# Mutating an antibody Fv against a bacterial ferritin

The starting design is an antibody Fv that sits across helices and adjoining loops of a ferritin from Gammaproteobacteria.

Target: MLKTDMIDKLNEQMNLELYSSLLYQQMSAWCSYHSFEGAAAFLRRHAQEEMTHMQRLFDYLTDTGSLPRINAIASPFAEYASLDELFRQTYEHEQLINAKK

Starting design: VH: DVQLQESGPSLVKPSQTLSLTCSVTGDSIEKGIWSWIRKFPGNRLEYMGYVYSDDFAFYNPSLKSRISITRDTSKNQYYLDLNSVTTEDTATYYCANLYRDYWGQGTLVTVSA VL: DIVLTQSPATLSVTPGNSVSLSCRASQSVSNYLHWYQQKSHESPRLLIKYATELLSGIPSRFSGSGSGTDFTLSINSVETEDFGMYFCQQSRNEPFTFGGGTKLEIK

In silico complex, binder last:
């Protein structure tokens, strides 16, 4: 049995990993549309890694007797001015995620 | 006030590895994409590739088996390694961020026996 | 790879006259076409991004036009400081590519 504050923190982290996965998937789509296939493949792999992290947190909460809760998910950014800007936003998102962990 | 500066040898022998360093001040290489571009005799420019992270770089397919672009964020530097050079690799090499119009001064590398 | 063909290869002009430099892409690059100037012993300098957007600090005698496959850099009333190489560059597809250049020289 986990304490309530730990459950809330893990659930928040799980939702953050889920959003990150969706964001990277959207970025991958933008890259494919613009024929940046190397970047698209990289971002797709990164999206899958974030989904795996989300799933591990989901499973841990379930295995310890809690109900994971998926929150409302904002639409990821879909339009970028350039590949440089896309990867600058990738960096900023990773910094946000690391600060919250 | 961003500055990029190339450093490395000006002469390399055929079959060796060409290794160059780009030192960046005024912006962080942790963000965005950072490129190497070369200019051959006769004014032909070639985009060689970019680095984004320790886990991702893009390389021009014409160079893919020979090129590596890496970085050291603690030094705010990124690097070019070009293996198995020939005289056809003689060029002026630039580090650059094309999207922000950042360019180094360029360094001439001659590949000669 | 997208091939950018620049013409003419060399353009001789008397200062004060106007010129146009052509860049043709082997397939559409939409507006992802940029123009650079490179003078002797200098690094390239971006003049125009996205076909038509003049960068801050570039004289208004420079302008760009076109989209898709056909692009033009125009210089009204060429000045002696404008002589040098001009390159187009596309950023629509990897690998990014440059045109072969147009040398602008004094007549």
């Amino acid at each position: 049995m986990l304490k309530t504050d730990m459950i809330d923190k893990l659930n928040e982290q799980m939702n953050l990993e889920l959003y990150s996965s969706l964001l990277y998937q959207q970025m991958s789509a933008w890259c494919s549309y613009h024929s940046f296939e190397g970047a698209a493949a990289f971002l797709r792999r990164h999206a899958q890694e974030e989904m795996t992290h989300m799933q591990r947190l989901f499973d841990y909460l379930t295995d310890t007797g809690s109900l994971p809760r998926i929150n409302a998910i904002a639409s990821p950014f879909a339009e970028y001015a350039s590949l440089d800007e896309l990867f600058r936003q990738t960096y900023e998102h990773e910094q946000l995620i690391n600060a919250k962990k | 006030d961003v500055q990029l500066q190339e450093s490395g040898p000006s002469l390399v022998k055929p079959s060796q590895t060409l290794s160059l360093t780009c030192s960046v001040t005024g912006d962080s290489i942790e963000k965005g994409i950072w490129s190497w571009i070369r200019k051959f005799p006769g004014n032909r420019l070639e985009y060689m590739g970019y680095v984004y992270s320790d886990d991702f770089a893009f390389y021009n397919p014409s160079l893919k088996s020979r090129i590596s672009i890496t970085r050291d964020t603690s030094k705010n530097q990124y690097y070019l390694d070009l293996n198995s050079v020939t005289t056809e690799d003689t060029a002026t090499y630039y580090c650059a961020n094309l999207y922000r119009d950042y360019w180094g001064q360029g360094t001439l590398v001659t590949v000669s026996a | 790879d997208i091939v950018l063909t620049q013409s003419p290869a060399t353009l001789s002009v008397t200062p004060g006259n106007s010129v146009s430099l052509s860049c043709r892409a082997s397939q559409s690059v939409s507006n992802y076409l940029h123009w650079y100037q490179q003078k002797s012993h200098e690094s390239p300098r971006l003049l125009i991004k996205y076909a038509t957007e003049l960068l801050s600090g570039i004289p208004s005698r420079f302008s760009g036009s076109g989209s898709g496959t056909d692009f033009t850099l125009s210089i009204n009333s060429v000045e002696t400081e404008d002589f040098g190489m001009y390159f187009c560059q596309q950023s629509r597809n990897e690998p990014f590519t440059f045109g072969g250049g147009t040398k602008l020289e004094i007549k």

Numbering is sequential along each chain, not by an antibody scheme. Heavy Ile33, Tyr50, Tyr52 and Phe56 cover a hydrophobic patch around target Phe42, Leu83 and Phe87. Heavy Asp27 and Arg100 form salt bridges with target Arg88 and Asp84, respectively, while light CDR3 lies along target His34 to Phe36. All structures and outcomes here are computed predictions, untested by experiment.

## Light S91G

Light S91G presumably leaves predicted binding on par with the incumbent, the starting design. This CDR3 position only grazes target Phe36 as either serine or glycine, so the hydroxyl seems dispensable. The mutation is dropped.

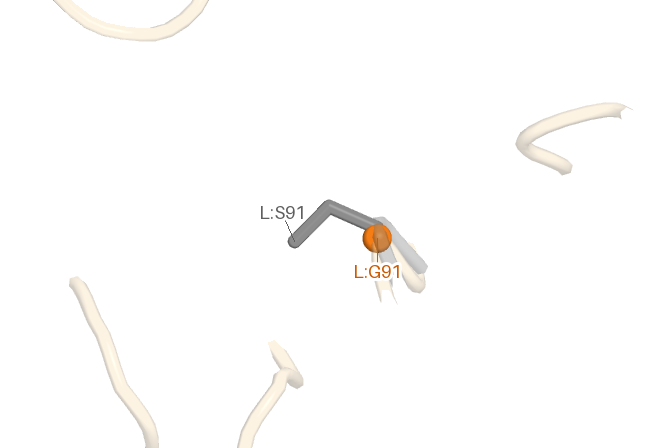
Light S91G, with no target residue near enough to draw; close-ups show old side chains in gray, new ones in orange and target residues in blue. These views use one predicted model apiece and draw its polar contacts as dashes; the text follows the consensus of the predictions, so the two can differ.

## Heavy S53N + F56Y

Heavy S53N + F56Y tightens the predicted hold on the target. In CDR2, heavy Tyr56 keeps the ring's packing against target Gly38, Ala39, Phe42 and Phe87 and adds a hydrogen bond to the Ala39 backbone. Heavy Asn53, like serine, only brushes target Phe42, and heavy Tyr52 gains a hydrogen bond to the target Phe87 backbone. The added hydroxyl may help, but neither mutation is isolated. This mutant becomes the incumbent.

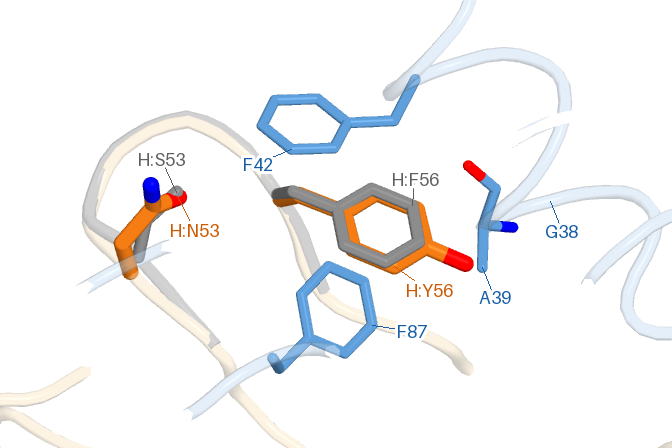
Heavy S53N + F56Y with target Gly38, Ala39, Phe42 and Phe87.

## Heavy E30F + I33K + Y52L + light S91K

Checked in silico, this mutant looks like a large downgrade and is dropped. No reliable pose emerges. In the incumbent, heavy Glu30 rests on target Tyr91, heavy Ile33 and Tyr52 meet target Phe87, and light Ser91 borders target Phe36. Burying lysines near these rings could be costly, though blame cannot be assigned.

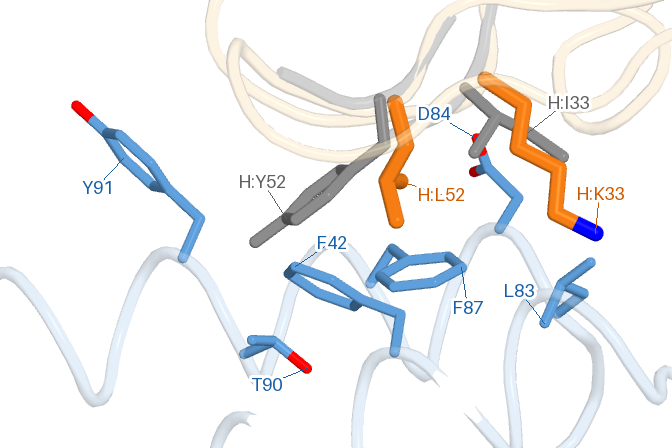
Heavy I33K + Y52L laid onto the earlier pose, near target Phe42, Leu83, Asp84 and Phe87.

## Heavy Y52F + N97R

Heavy Y52F + N97R is predicted to bind about as well as the incumbent, which stays. Heavy Phe52 keeps the packing on target Phe42, Phe87 and Thr90 without tyrosine's hydrogen bonds. In CDR3, heavy Arg97 replaces a hydrogen bond to target Asp84 with a salt bridge but approaches the positive target Arg88, which loses its bridge to heavy Asp27. These effects may cancel.

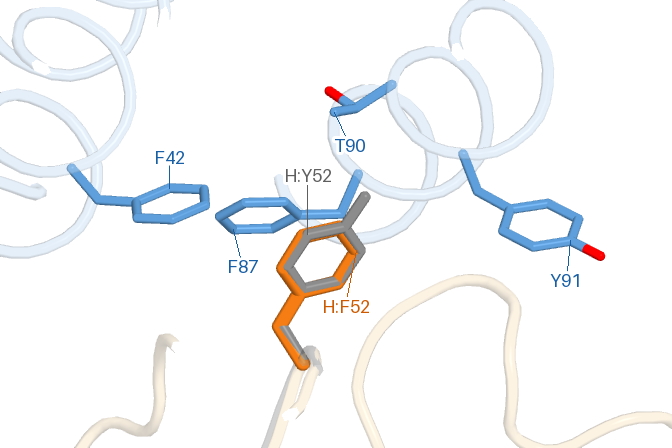
Heavy Y52F with target Phe42, Phe87, Thr90 and Tyr91.

## Light Y32E + F96A

Light Y32E + F96A leaves the modelled hold about as it was and is not kept. In CDR1, light Glu32 gives up tyrosine's packing and hydrogen bond with target His34. In CDR3, light Ala96 no longer reaches target Phe36. Neither binder ring appears essential.

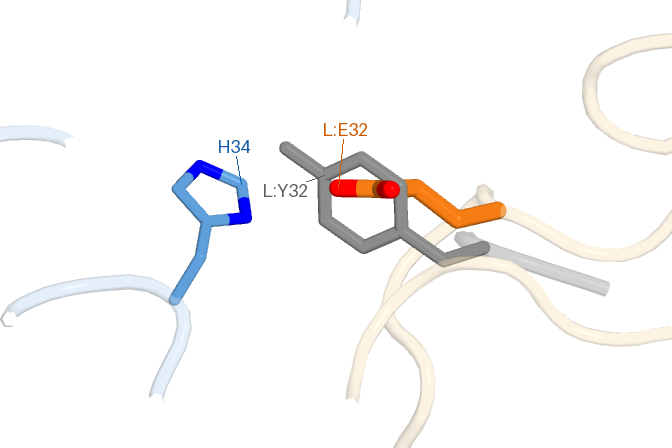
Light Y32E with target His34.

## Heavy N97R + light E94A

In silico, this pair looks like a severe downgrade and is discarded. The mutant cannot be placed confidently. Previously, heavy Asn97 hydrogen-bonded to target Asp84 and light Glu94 lay against target Phe36. Since heavy N97R is tolerated alongside Y52F, suspicion falls on light E94A or the combination.

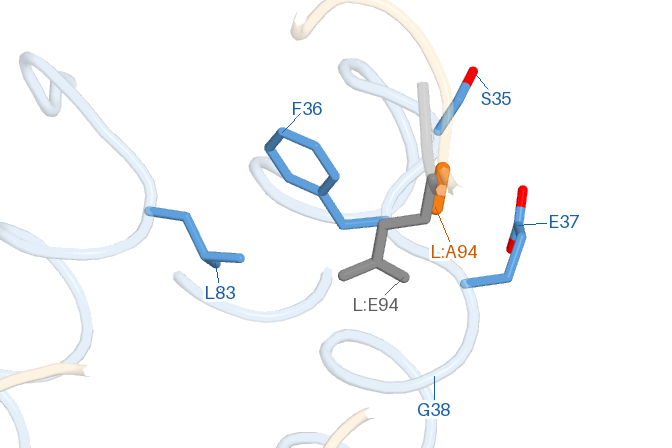
Light E94A laid onto the earlier pose, near target Ser35, Phe36, Glu37 and Gly38.

## Heavy K31I

Heavy K31I is expected to match the incumbent in binding and is not kept. Isoleucine preserves this CDR1 position's packing on target Arg88 and Tyr91 but loses the salt bridge to target Glu92. Other polar contacts also lapse. Lysine's hydrocarbon stem may matter more than its charge.

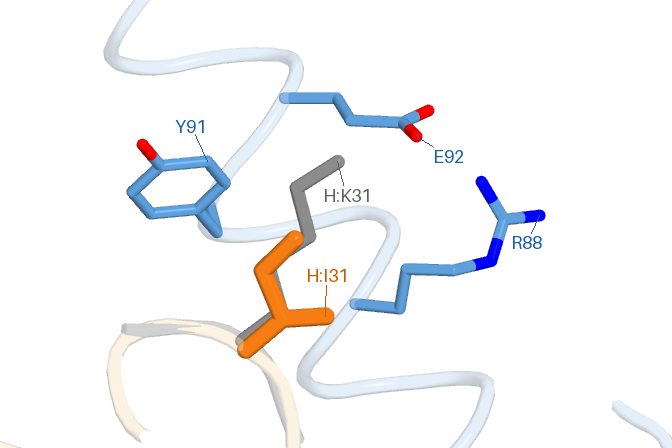
Heavy K31I with target Arg88, Tyr91 and Glu92.

## Heavy N97L

Heavy N97L leaves the computed hold essentially unchanged, so the incumbent stays. Leucine cannot make asparagine's hydrogen bond to target Asp84 and only skims that residue and target Arg88. The bond seems expendable, perhaps because heavy Ile33 and Arg100 also engage the aspartate.

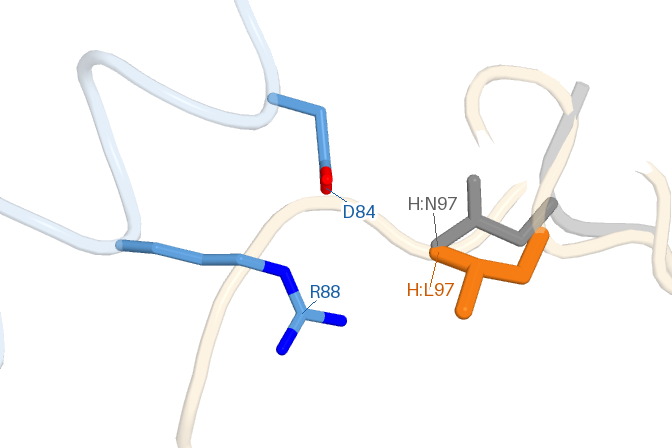
Heavy N97L with target Asp84 and Arg88.

## Light P95L

Checked computationally, light P95L looks like an upgrade. Neither proline nor leucine makes steady target contact here. However, neighboring light Glu94 gains hydrogen bonds to the backbone of target Glu37 and Gly38, and heavy Tyr56 also bonds to the latter, while packing on target His34 recedes. Removing proline's constraint plausibly lets light CDR3 settle differently. This mutant becomes the incumbent.

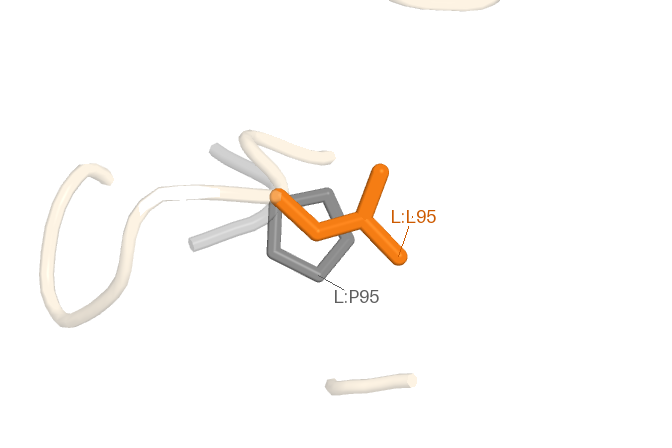
Light P95L, with no target residue near enough to draw.

## Heavy E30L + D55N + Y56L + light R92M

In predicted binding, this mutant is far inferior to the incumbent and is dropped. Heavy Leu56 loses tyrosine's hydrogen bonds to the backbone of target Gly38 and Ala39, and light Met92 loses arginine's bond to target Ser35. Heavy Leu30 still rests on target Tyr91, and heavy Asn55 settles against target Phe42. Weaker anchoring along target Ser35 to Ala39 is a plausible shared cause.

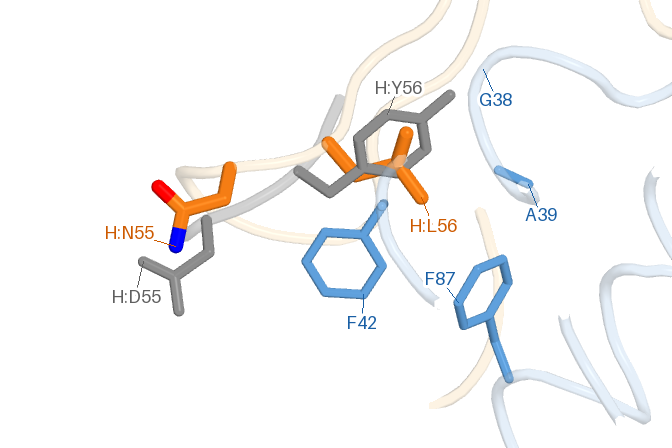
Heavy D55N + Y56L with target Gly38, Ala39, Phe42 and Phe87.

## Heavy K31I + D55E

Heavy K31I + D55E leaves the predicted grip much the same and is not carried forward. Heavy Ile31 again keeps the packing while losing the bridge to target Glu92. In CDR2, heavy Asp55 grazes target Phe42 and Arg45, whereas the longer glutamate nears the like-charged target Glu49, without evident net cost.

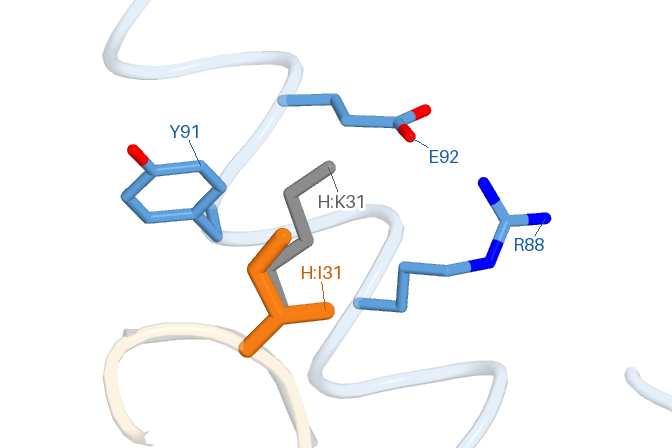
Heavy K31I beside target Arg88, Tyr91 and Glu92.

## Heavy E30D + G32P + Y52K + R100N

Computation marks this mutant as a large downgrade, and it is discarded. With no trustworthy pose, only the old contacts offer clues. The mutations remove heavy Tyr52's ring from target Phe42 and Phe87, and heavy Arg100's charge from target Asp84 and Glu85. They also shorten heavy Glu30 beside target Tyr91 and put a rigid proline in heavy CDR1. Any could contribute.

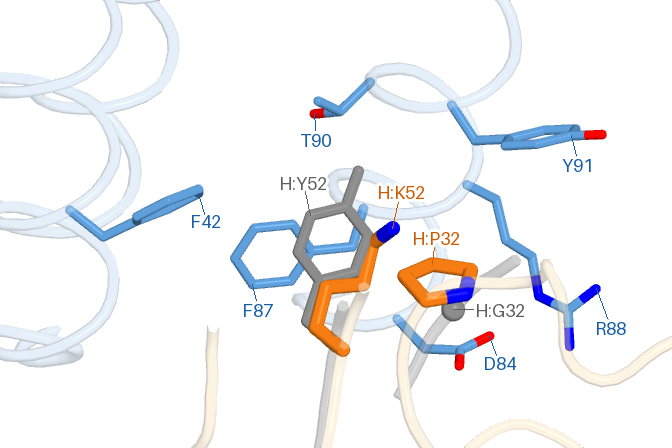
Heavy G32P + Y52K laid onto the earlier pose, near target Phe42, Asp84, Phe87 and Arg88.

## Heavy K31Q + Y99L

Heavy K31Q + Y99L is predicted to make the binder inferior to the incumbent, which stays. Heavy Gln31 keeps the packing but loses the bridge to target Glu92, as the tolerated isoleucine does. In CDR3, heavy Leu99 merely brushes target Ser82, where tyrosine lay against both Ser82 and Asp84. The missing ring is the likelier cause, though it is not tested alone.

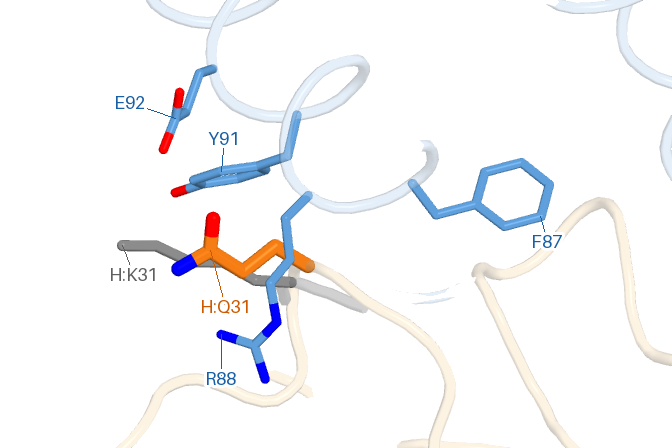
Heavy K31Q with target Phe87, Arg88, Tyr91 and Glu92.

## Heavy D55P

Heavy D55P loosens the modelled hold and is dropped. Faint contacts with target Phe42 and Arg45 vanish, and heavy Tyr52 trades packing on target Thr90 for a hydrogen bond. These shifts hardly explain the result; proline may strain the CDR2 backbone.

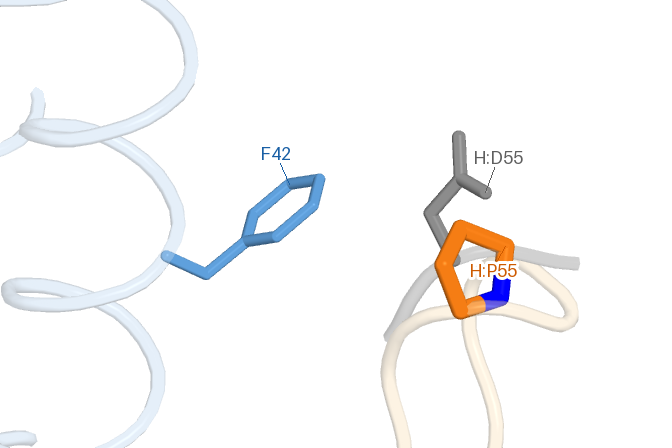
Heavy D55P with target Phe42.

## Heavy K31R + Y56F + Y99F + light R92K

Checked in silico, this set looks like a wash, and the incumbent stays. Heavy Arg31 reproduces lysine's contacts, and heavy Phe56 and Phe99 preserve the tyrosines' packing. Hydrogen bonds disappear from heavy position 56 to target Gly38 and Ala39, and from light position 92 to target Ser35. The rings therefore seem more important than those bonds.

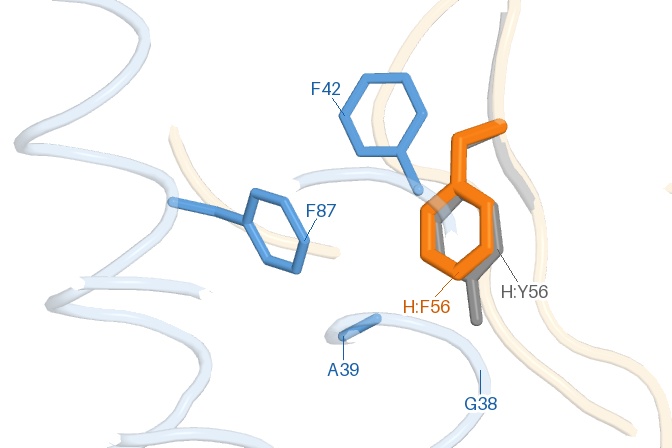
Heavy Y56F with target Gly38, Ala39, Phe42 and Phe87.

## Heavy Y50S + D54E + D55E + light Y32F

In predicted binding, this mutant is superior to the incumbent and replaces it. Heavy Ser50 gives up contact with target Leu83, which heavy Tyr52 takes over while leaving target Phe42 and Thr90. Heavy Asn53 and Glu55 now lie against target Phe42, although the glutamate is near target Glu49. Heavy position 54 still lacks steady contact, and light position 32 still grazes target His34. Repacking of heavy CDR2 may explain the gain, but no single mutation can be credited.

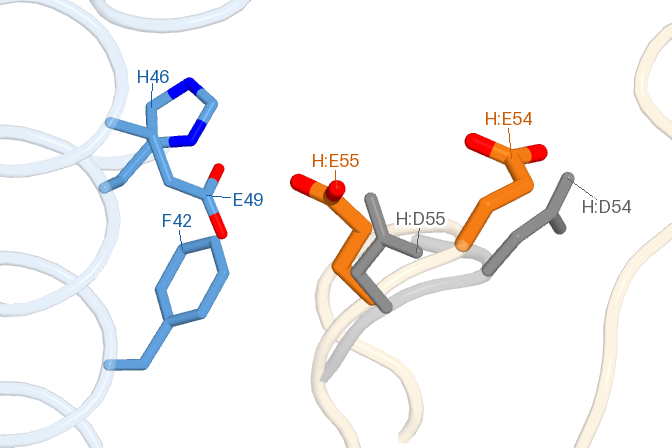
Heavy D54E + D55E with target Phe42, His46 and Glu49.

## The resulting design

The best design carries heavy Y50S + S53N + D54E + D55E + F56Y and light Y32F + P95L. It is predicted to bind far better than the start, with a confidently modelled interface.

Final design: VH: DVQLQESGPSLVKPSQTLSLTCSVTGDSIEKGIWSWIRKFPGNRLEYMGSVYNEEYAFYNPSLKSRISITRDTSKNQYYLDLNSVTTEDTATYYCANLYRDYWGQGTLVTVSA VL: DIVLTQSPATLSVTPGNSVSLSCRASQSVSNFLHWYQQKSHESPRLLIKYATELLSGIPSRFSGSGSGTDFTLSINSVETEDFGMYFCQQSRNELFTFGGGTKLEIK

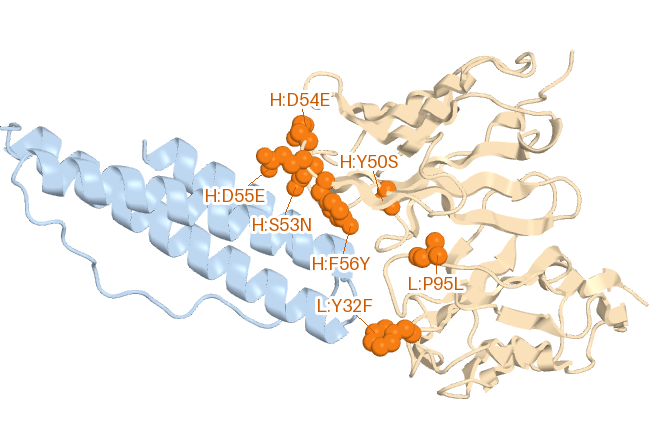
The final complex, with the target pale blue, the binder pale orange and side chains that differ from the start as orange spheres.

## What this target wants

The predictions favor hydrophobic cover over target Phe42, Leu83 and Phe87, supplied by heavy Ile33 and aromatic rings at heavy 52 and 56. Around target Ser82 to Glu85, they favor a ring at heavy 99 and the positive heavy Arg100. They also favor light Glu94 against the backbone near target Gly38, with leucine rather than proline at light 95.

Heavy 31 and 97 and light 32 and 96 appear more forgiving. The predictions argue against proline at heavy 55 and, on evidence from combined mutations only, against lysine in the hydrophobic patch, leucine in place of the central rings, and trimming heavy Arg100 or light Glu94.